Side-chain changes in a nanobody designed against a putative bacterial transcriptional regulator

The target, a putative transcriptional regulator from bacteria, has the sequence: MLDPQAFFEALADPIRRRILTMLLEHDELCVCDLHSALDAPQPKISRHLAVLRGAELVLARRDGVWMRYRLHPQLPAWALRILMHMKDGLGTETITPAPAPSVCAPCET

The starting nanobody, numbered sequentially along its chain, is: QVQLVESGGALVQPGGSLRLSCAASGFTIIGPVKRWYRQAPGKEREWVAGMQDLINRTSYEDSVKGRFTISRDDARNTVYLQMNSLKPEDTAVYYCNVDGYRNYWGQGTQVTVSS

Co-folded model of the target and the binder:
């Protein structure tokens, strides 16, 4: 069950808000897609994804050597509504992710 | 009166198909998150499939992906779960859940896959 405190704490960081906005617009993304779109180093993106995963906002799956992320499929409607309104309020121009590079971030432990 | 009523559960042989229905009355299914769960005897209830209207996505638990399809009929205010290539492991009580500003559950429908 989603913890509202952890949910709002996850939203307190601008990089995590941008990651969530992109995952609202794209079904699944890897660290390379996020790195390209957000112009932030892959280790920093990976650390923020770990925070989002720990808060149960995103789900990771292994796809070969890639880790792919999506919004958690069991997110409750109240959380989805907040994320949709956040996206509208930010007015974020989503930079189309570059075509998947030949190398996304490897699966990290 | 507000209700979710599941139907369509049956005994089928392995490899068979079933379509479960979840008819809502007293509220609209358009907008809320729609989910199917299942619970086998002695096990915890597990999520099976979901439809998130706000972001136009469907999603499935890995073991049912490619075999089960969630859908809806807006005119009938009904959610469906089409279940193909059924396996004995799919034997469970299946529950419909509609999560909007209020969270509604059906009473469940039994699916048994056995020779």

All structures and binding effects described here are computed predictions, and experiments might show something different.

The first design, R35G+R57W, has lower predicted affinity than its parent, the starting nanobody. In the parent, Arg35 of CDR1 hydrogen-bonds to the backbone of target Leu75, while Arg57 of CDR2 bonds to the backbone of target Leu23 and Leu24 and rests against Leu24 and Asp27. Glycine has no side chain and tryptophan lacks arginine's flexible reach, but the variant cannot be placed reliably on the target, and the effects of the two changes cannot be separated.

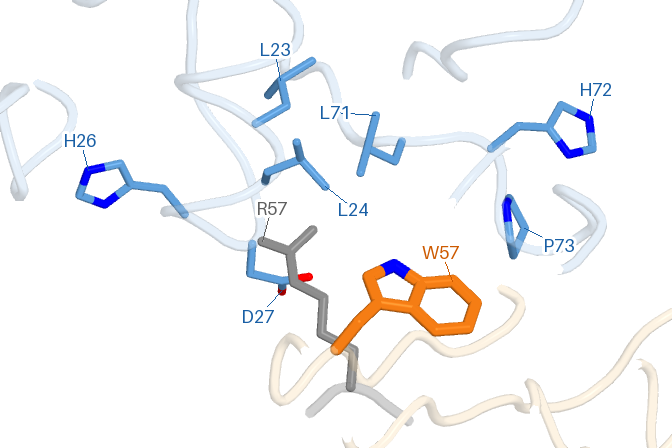
R57W near target Leu23, Leu24 and Asp27, with the old side chain in gray, the new one in orange and target residues in blue. Throughout, dashed lines are the polar contacts of just the one model drawn; only those that persist from model to model count as bonds in the text.

With L54M in CDR2, predicted affinity is higher. Leu54 lies against target Arg81, whereas Met54 also reaches Ala77 and Leu80 on the same helix. The longer, unbranched side chain probably follows this surface more closely, which appears to outweigh the loss of packing between binder Arg57 and target Leu24. This design becomes the parent.

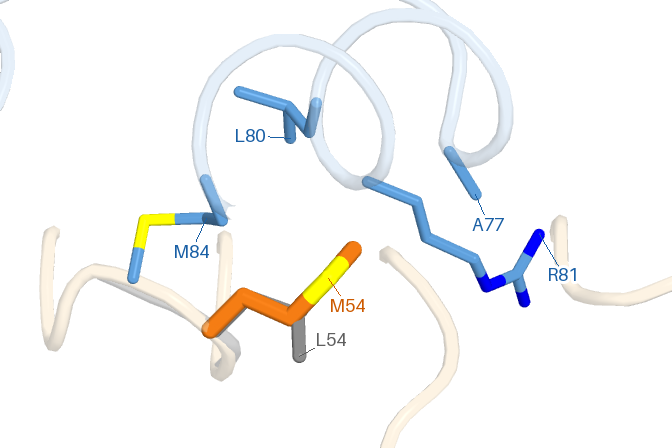
L54M beside target Ala77, Leu80, Arg81 and Met84.

R35L leaves predicted affinity essentially unchanged. The hydrogen bond from Arg35 to the backbone of target Leu75 disappears, and the leucine only grazes target Pro73. Meanwhile, Tyr37 in the nanobody framework gains a hydrogen bond to target Gln74, which may compensate. Arginine therefore seems dispensable at this position, although the parent keeps it.

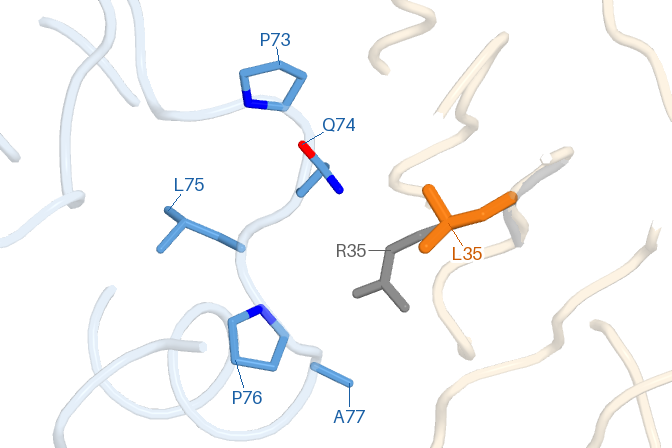
R35L with the target segment from Pro73 to Ala77.

For R35H+R57E, predicted affinity is far lower. The pair replaces both arginines that bond to the target backbone, and in this parent Arg57 also forms a salt bridge with target Asp27. No dependable bound arrangement emerges, so the new contacts are unknown. A glutamate beside Asp27 would plausibly be repelled, but the histidine may also contribute, and neither change is kept.

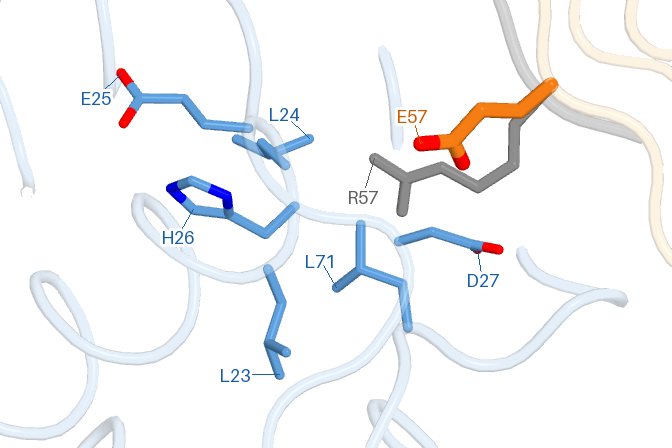
R57E near target Leu23, Leu24 and Asp27, with the variant laid onto the parent's pose.

Predicted affinity is higher with Y101D in CDR3. Tyr101 packs against target Arg81, while the much smaller aspartate makes only marginal contact with it, and binder Tyr37 gains a hydrogen bond to target Gln74. A negative charge near Arg81 may be favorable, although no salt bridge appears. The Tyr37 bond also arose with R35L without a net benefit, so the contacts explain this result only in part. Asp101 is carried forward.

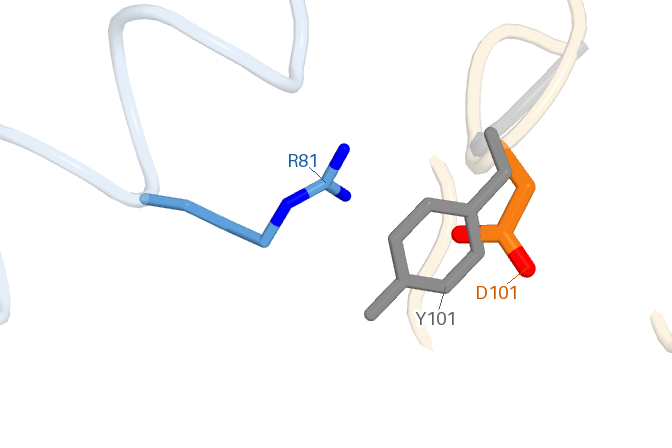
Y101D next to target Arg81.

The CDR2 change Q52L gives higher predicted affinity. Glutamine and leucine both pack against target Leu80, but leucine offers a wholly nonpolar surface, which is likely a better match than an amide. In addition, binder Arg35 gains a hydrogen bond to the backbone of target Pro73 and settles against Gln74, so some of the benefit may be indirect. Leu52 joins Met54 and Asp101 in the parent.

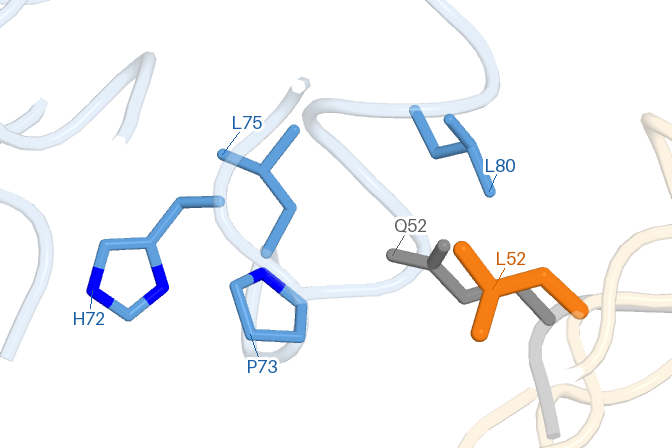
Q52L among target His72, Pro73, Leu75 and Leu80.

R57T has lower predicted affinity than this parent. Arg57 both donates hydrogen bonds to the backbone of target Leu23 and Leu24, near the end of a helix, and pairs with the charge of Asp27. Threonine keeps no stable contact with the target, presumably because it is too short to span the gap. Binder Met54 also loses its packing on target Ala77. The change is discarded.

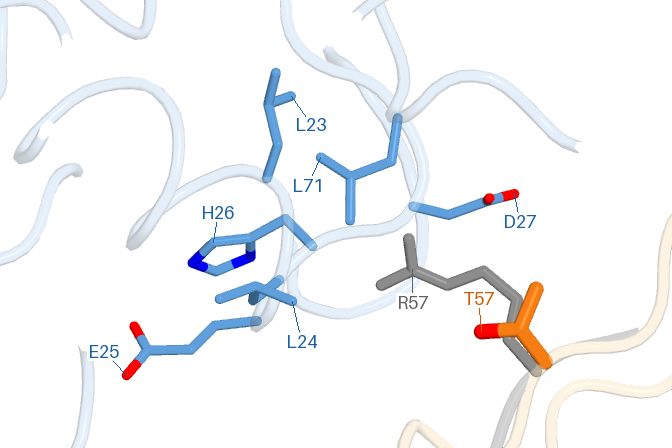
R57T facing target Leu23, Leu24 and Asp27.

When R57E is made alone, predicted affinity is again lower. The backbone hydrogen bonds and the salt bridge of Arg57 give way to a negative charge close to target Asp27. A carboxylate cannot donate hydrogen bonds to backbone carbonyls, and it probably repels the aspartate. This suggests that glutamate contributed to the loss with R35H+R57E, although that design had a different parent. Arg57 stays.

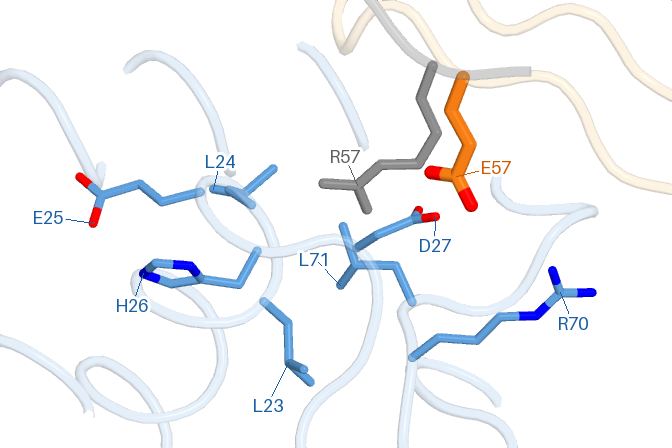
R57E with target Leu23, Leu24, Asp27 and Arg70.

D99A, in CDR3, makes predicted affinity far lower. Asp99 hydrogen-bonds to the backbone of target Ala77 and packs against the same residue, whereas alanine scarcely reaches it. Ala77 lies at the start of a helix, where exposed backbone NH groups are good partners for a carboxylate, and losing this pairing is the likely cost. A new backbone hydrogen bond from binder Tyr60 to target Arg70 does not make up for it, and the parent is retained.

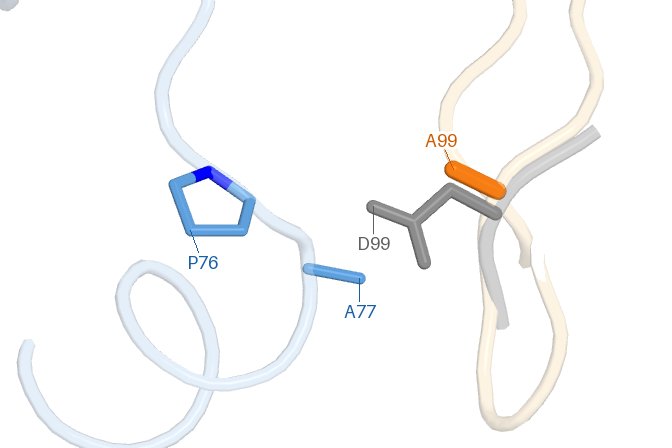
D99A beside target Pro76 and Ala77.

At the neighboring position, G100A has no appreciable effect on predicted affinity. Gly100 is only loosely in touch with target Ala77 and Arg81, and alanine just brushes Arg81. The added methyl group seems to find nothing substantial to pack against and nothing to obstruct. The parent keeps its glycine.

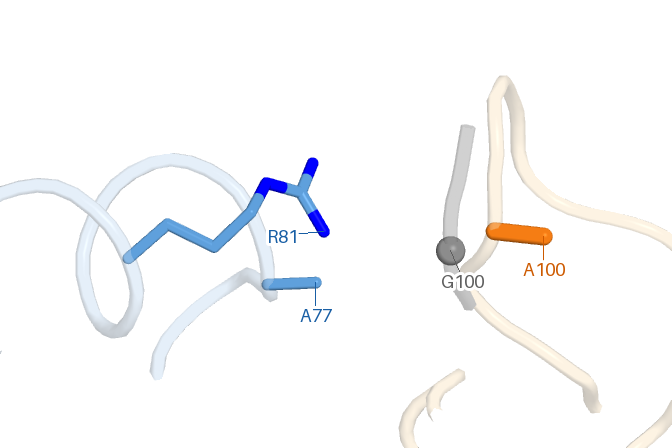
G100A near target Ala77 and Arg81.

Predicted affinity is lower for L52R. Like leucine, the arginine packs against target Leu80, and it adds a hydrogen bond to the backbone of target His72. Elsewhere, binder Tyr37 gains packing on target Gln74, and binder Met54 trades its contact with target Ala77 for one with Met84. The added contacts do not account for the decline. One possibility is that burying a charged group beside Leu80 costs more than the hydrogen bond returns, which would fit the earlier preference for leucine over glutamine. Leu52 remains.

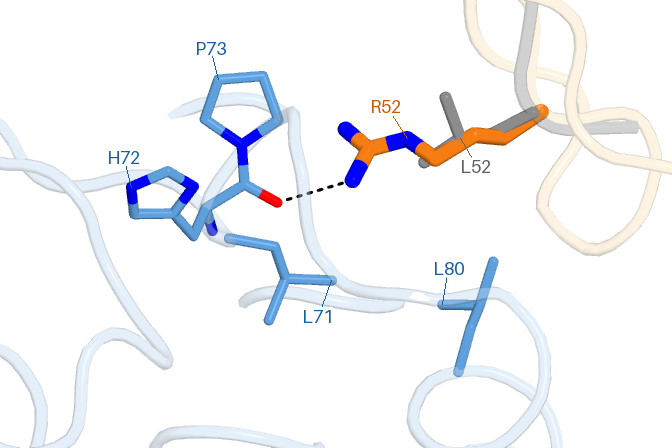
L52R among target Leu71, His72, Pro73 and Leu80.

With D99F, predicted affinity is far lower. Phenylalanine cannot reproduce the hydrogen bond from Asp99 to the backbone of target Ala77, and the variant has no reliable placement on the target from which to read new contacts. The ring may crowd the site, but the small alanine is also very costly, so loss of the carboxylate is the simpler explanation for both results. The change is not kept.

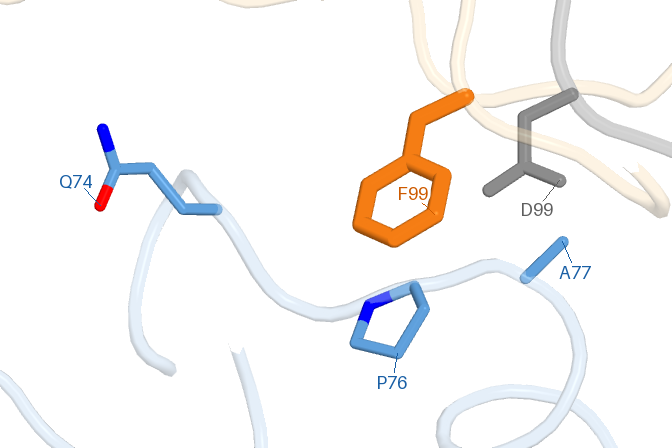
D99F near target Gln74, Pro76 and Ala77.

The combination M54E+R57L also has far lower predicted affinity. Glu54 touches target Met84 in place of the Ala77, Leu80 and Arg81 surface covered by methionine. Leu57 still lies against target Asp27 but forms neither the salt bridge nor the backbone hydrogen bonds. New contacts from binder Tyr37, Ile55 and Tyr60 to target Gln74, Leu24 and Arg70, respectively, are evidently insufficient. Either change could be harmful, their shares are unresolved, and both are dropped.

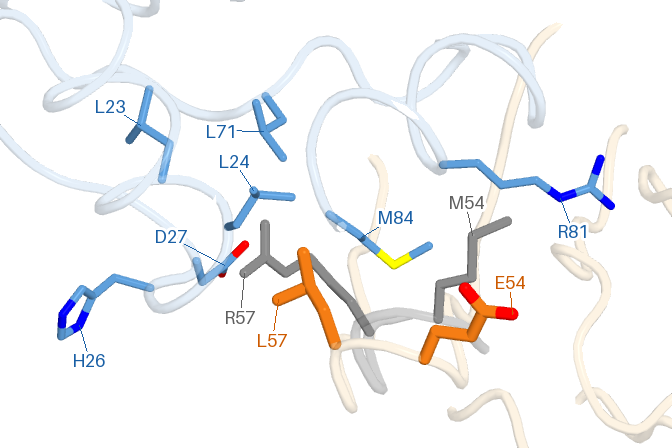
M54E+R57L with target Leu23, Leu24, Asp27, Arg81 and Met84.

R57H yields lower predicted affinity. Histidine hydrogen-bonds to target Asp27 and packs against it, but lacks arginine's bonds to the backbone of Leu23 and Leu24. It is also shorter and mostly uncharged at neutral pH. Together with the threonine and glutamate results, this suggests that a polar group alone is not enough, and that the site rewards arginine's combination of length, positive charge and hydrogen-bond donors. The parent is unchanged.

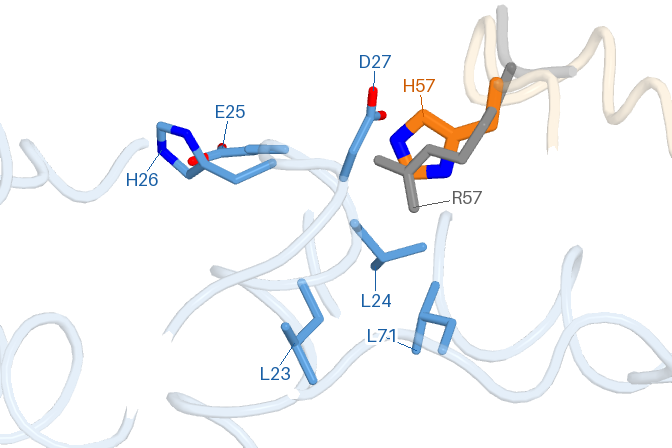
R57H beside target Leu23, Leu24 and Asp27.

For V33I+S59P, predicted affinity is higher. In CDR1, Ile33 preserves the packing of valine against target Ala77 with a slightly larger side chain. In CDR2, Ser59 only skims target Arg70 and Pro73, whereas Pro59 packs against Pro73. Binder Arg57 also regains its packing on target Leu24. Closer nonpolar contact is a plausible cause, and proline may stiffen the backbone, but neither change is tested alone. Both pass into the parent.

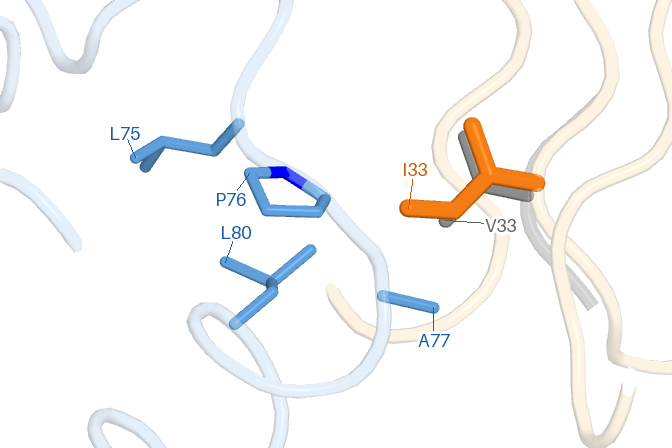
V33I with target Leu75, Pro76, Ala77 and Leu80.

P32A, in CDR1, leaves predicted affinity about the same. Neither proline nor alanine makes a persistent contact with the target. Removing a proline can loosen a loop, but any such effect seems to matter little here, even next to Ile33 at the interface. Pro32 is retained.

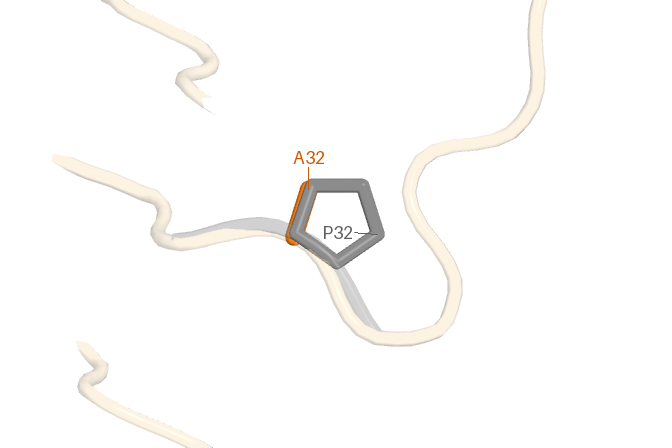
P32A, with no target residue close enough to be drawn.

With D53E+G100K, predicted affinity is likewise little changed. Position 53 of CDR2 has no lasting target contact as either aspartate or glutamate. Lys100 makes only glancing contact with target Arg81, while glycine lightly touches both Ala77 and Arg81. A flexible lysine can probably turn its charge toward solvent, in keeping with the earlier tolerance of alanine. Neither change is adopted.

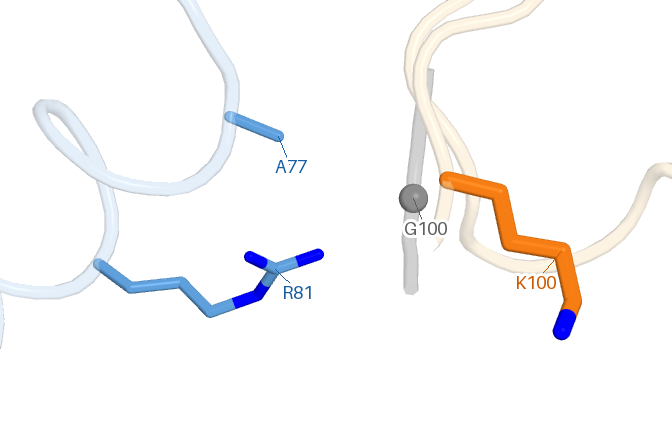
G100K near target Ala77 and Arg81.

The best design overall carries V33I+Q52L+L54M+S59P+Y101D. Its predicted affinity is far higher than that of the starting nanobody, and its interface is modelled with confidence. Its sequence is: QVQLVESGGALVQPGGSLRLSCAASGFTIIGPIKRWYRQAPGKEREWVAGMLDMINRTPYEDSVKGRFTISRDDARNTVYLQMNSLKPEDTAVYYCNVDGDRNYWGQGTQVTVSS

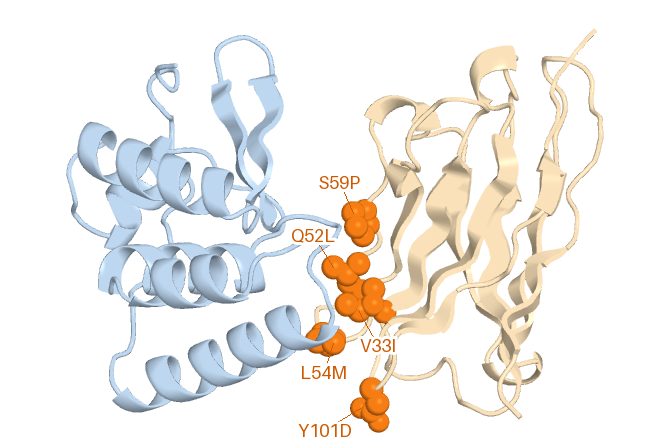
The final complex, with the target in pale blue, the nanobody in pale orange and side chains that differ from the start as orange spheres.

The predictions favor a binder that holds this target through two polar anchors with nonpolar packing between them. One anchor is Asp99, whose small, acidic side chain bonds to the backbone of target Ala77. The other is Arg57, which reaches the backbone of target Leu23 and Leu24 and lies against Asp27. Every design that replaces either residue has lower predicted affinity, most sharply among the single changes at position 99.

Between the anchors, the target helix bearing Ala77, Leu80, Arg81 and Met84 is best matched by nonpolar side chains: leucine at binder position 52 and methionine at 54, supported by Ile33 and Ile55. The target loop from Pro73 to Leu75 receives packing from binder Trp47 and Pro59 and hydrogen bonds from Arg35 and Tyr37, although leucine can stand in for Arg35. The benefit of Ile33 and Pro59 is established only as a pair. At position 101, near target Arg81, aspartate is preferred to tyrosine, while positions 32, 53 and 100 tolerate the changes tried without gain.

The predictions argue against a nonpolar residue at binder position 99, a shorter or acidic residue at 57, and a polar or positively charged residue at 52, even when the substitution brings an extra hydrogen bond.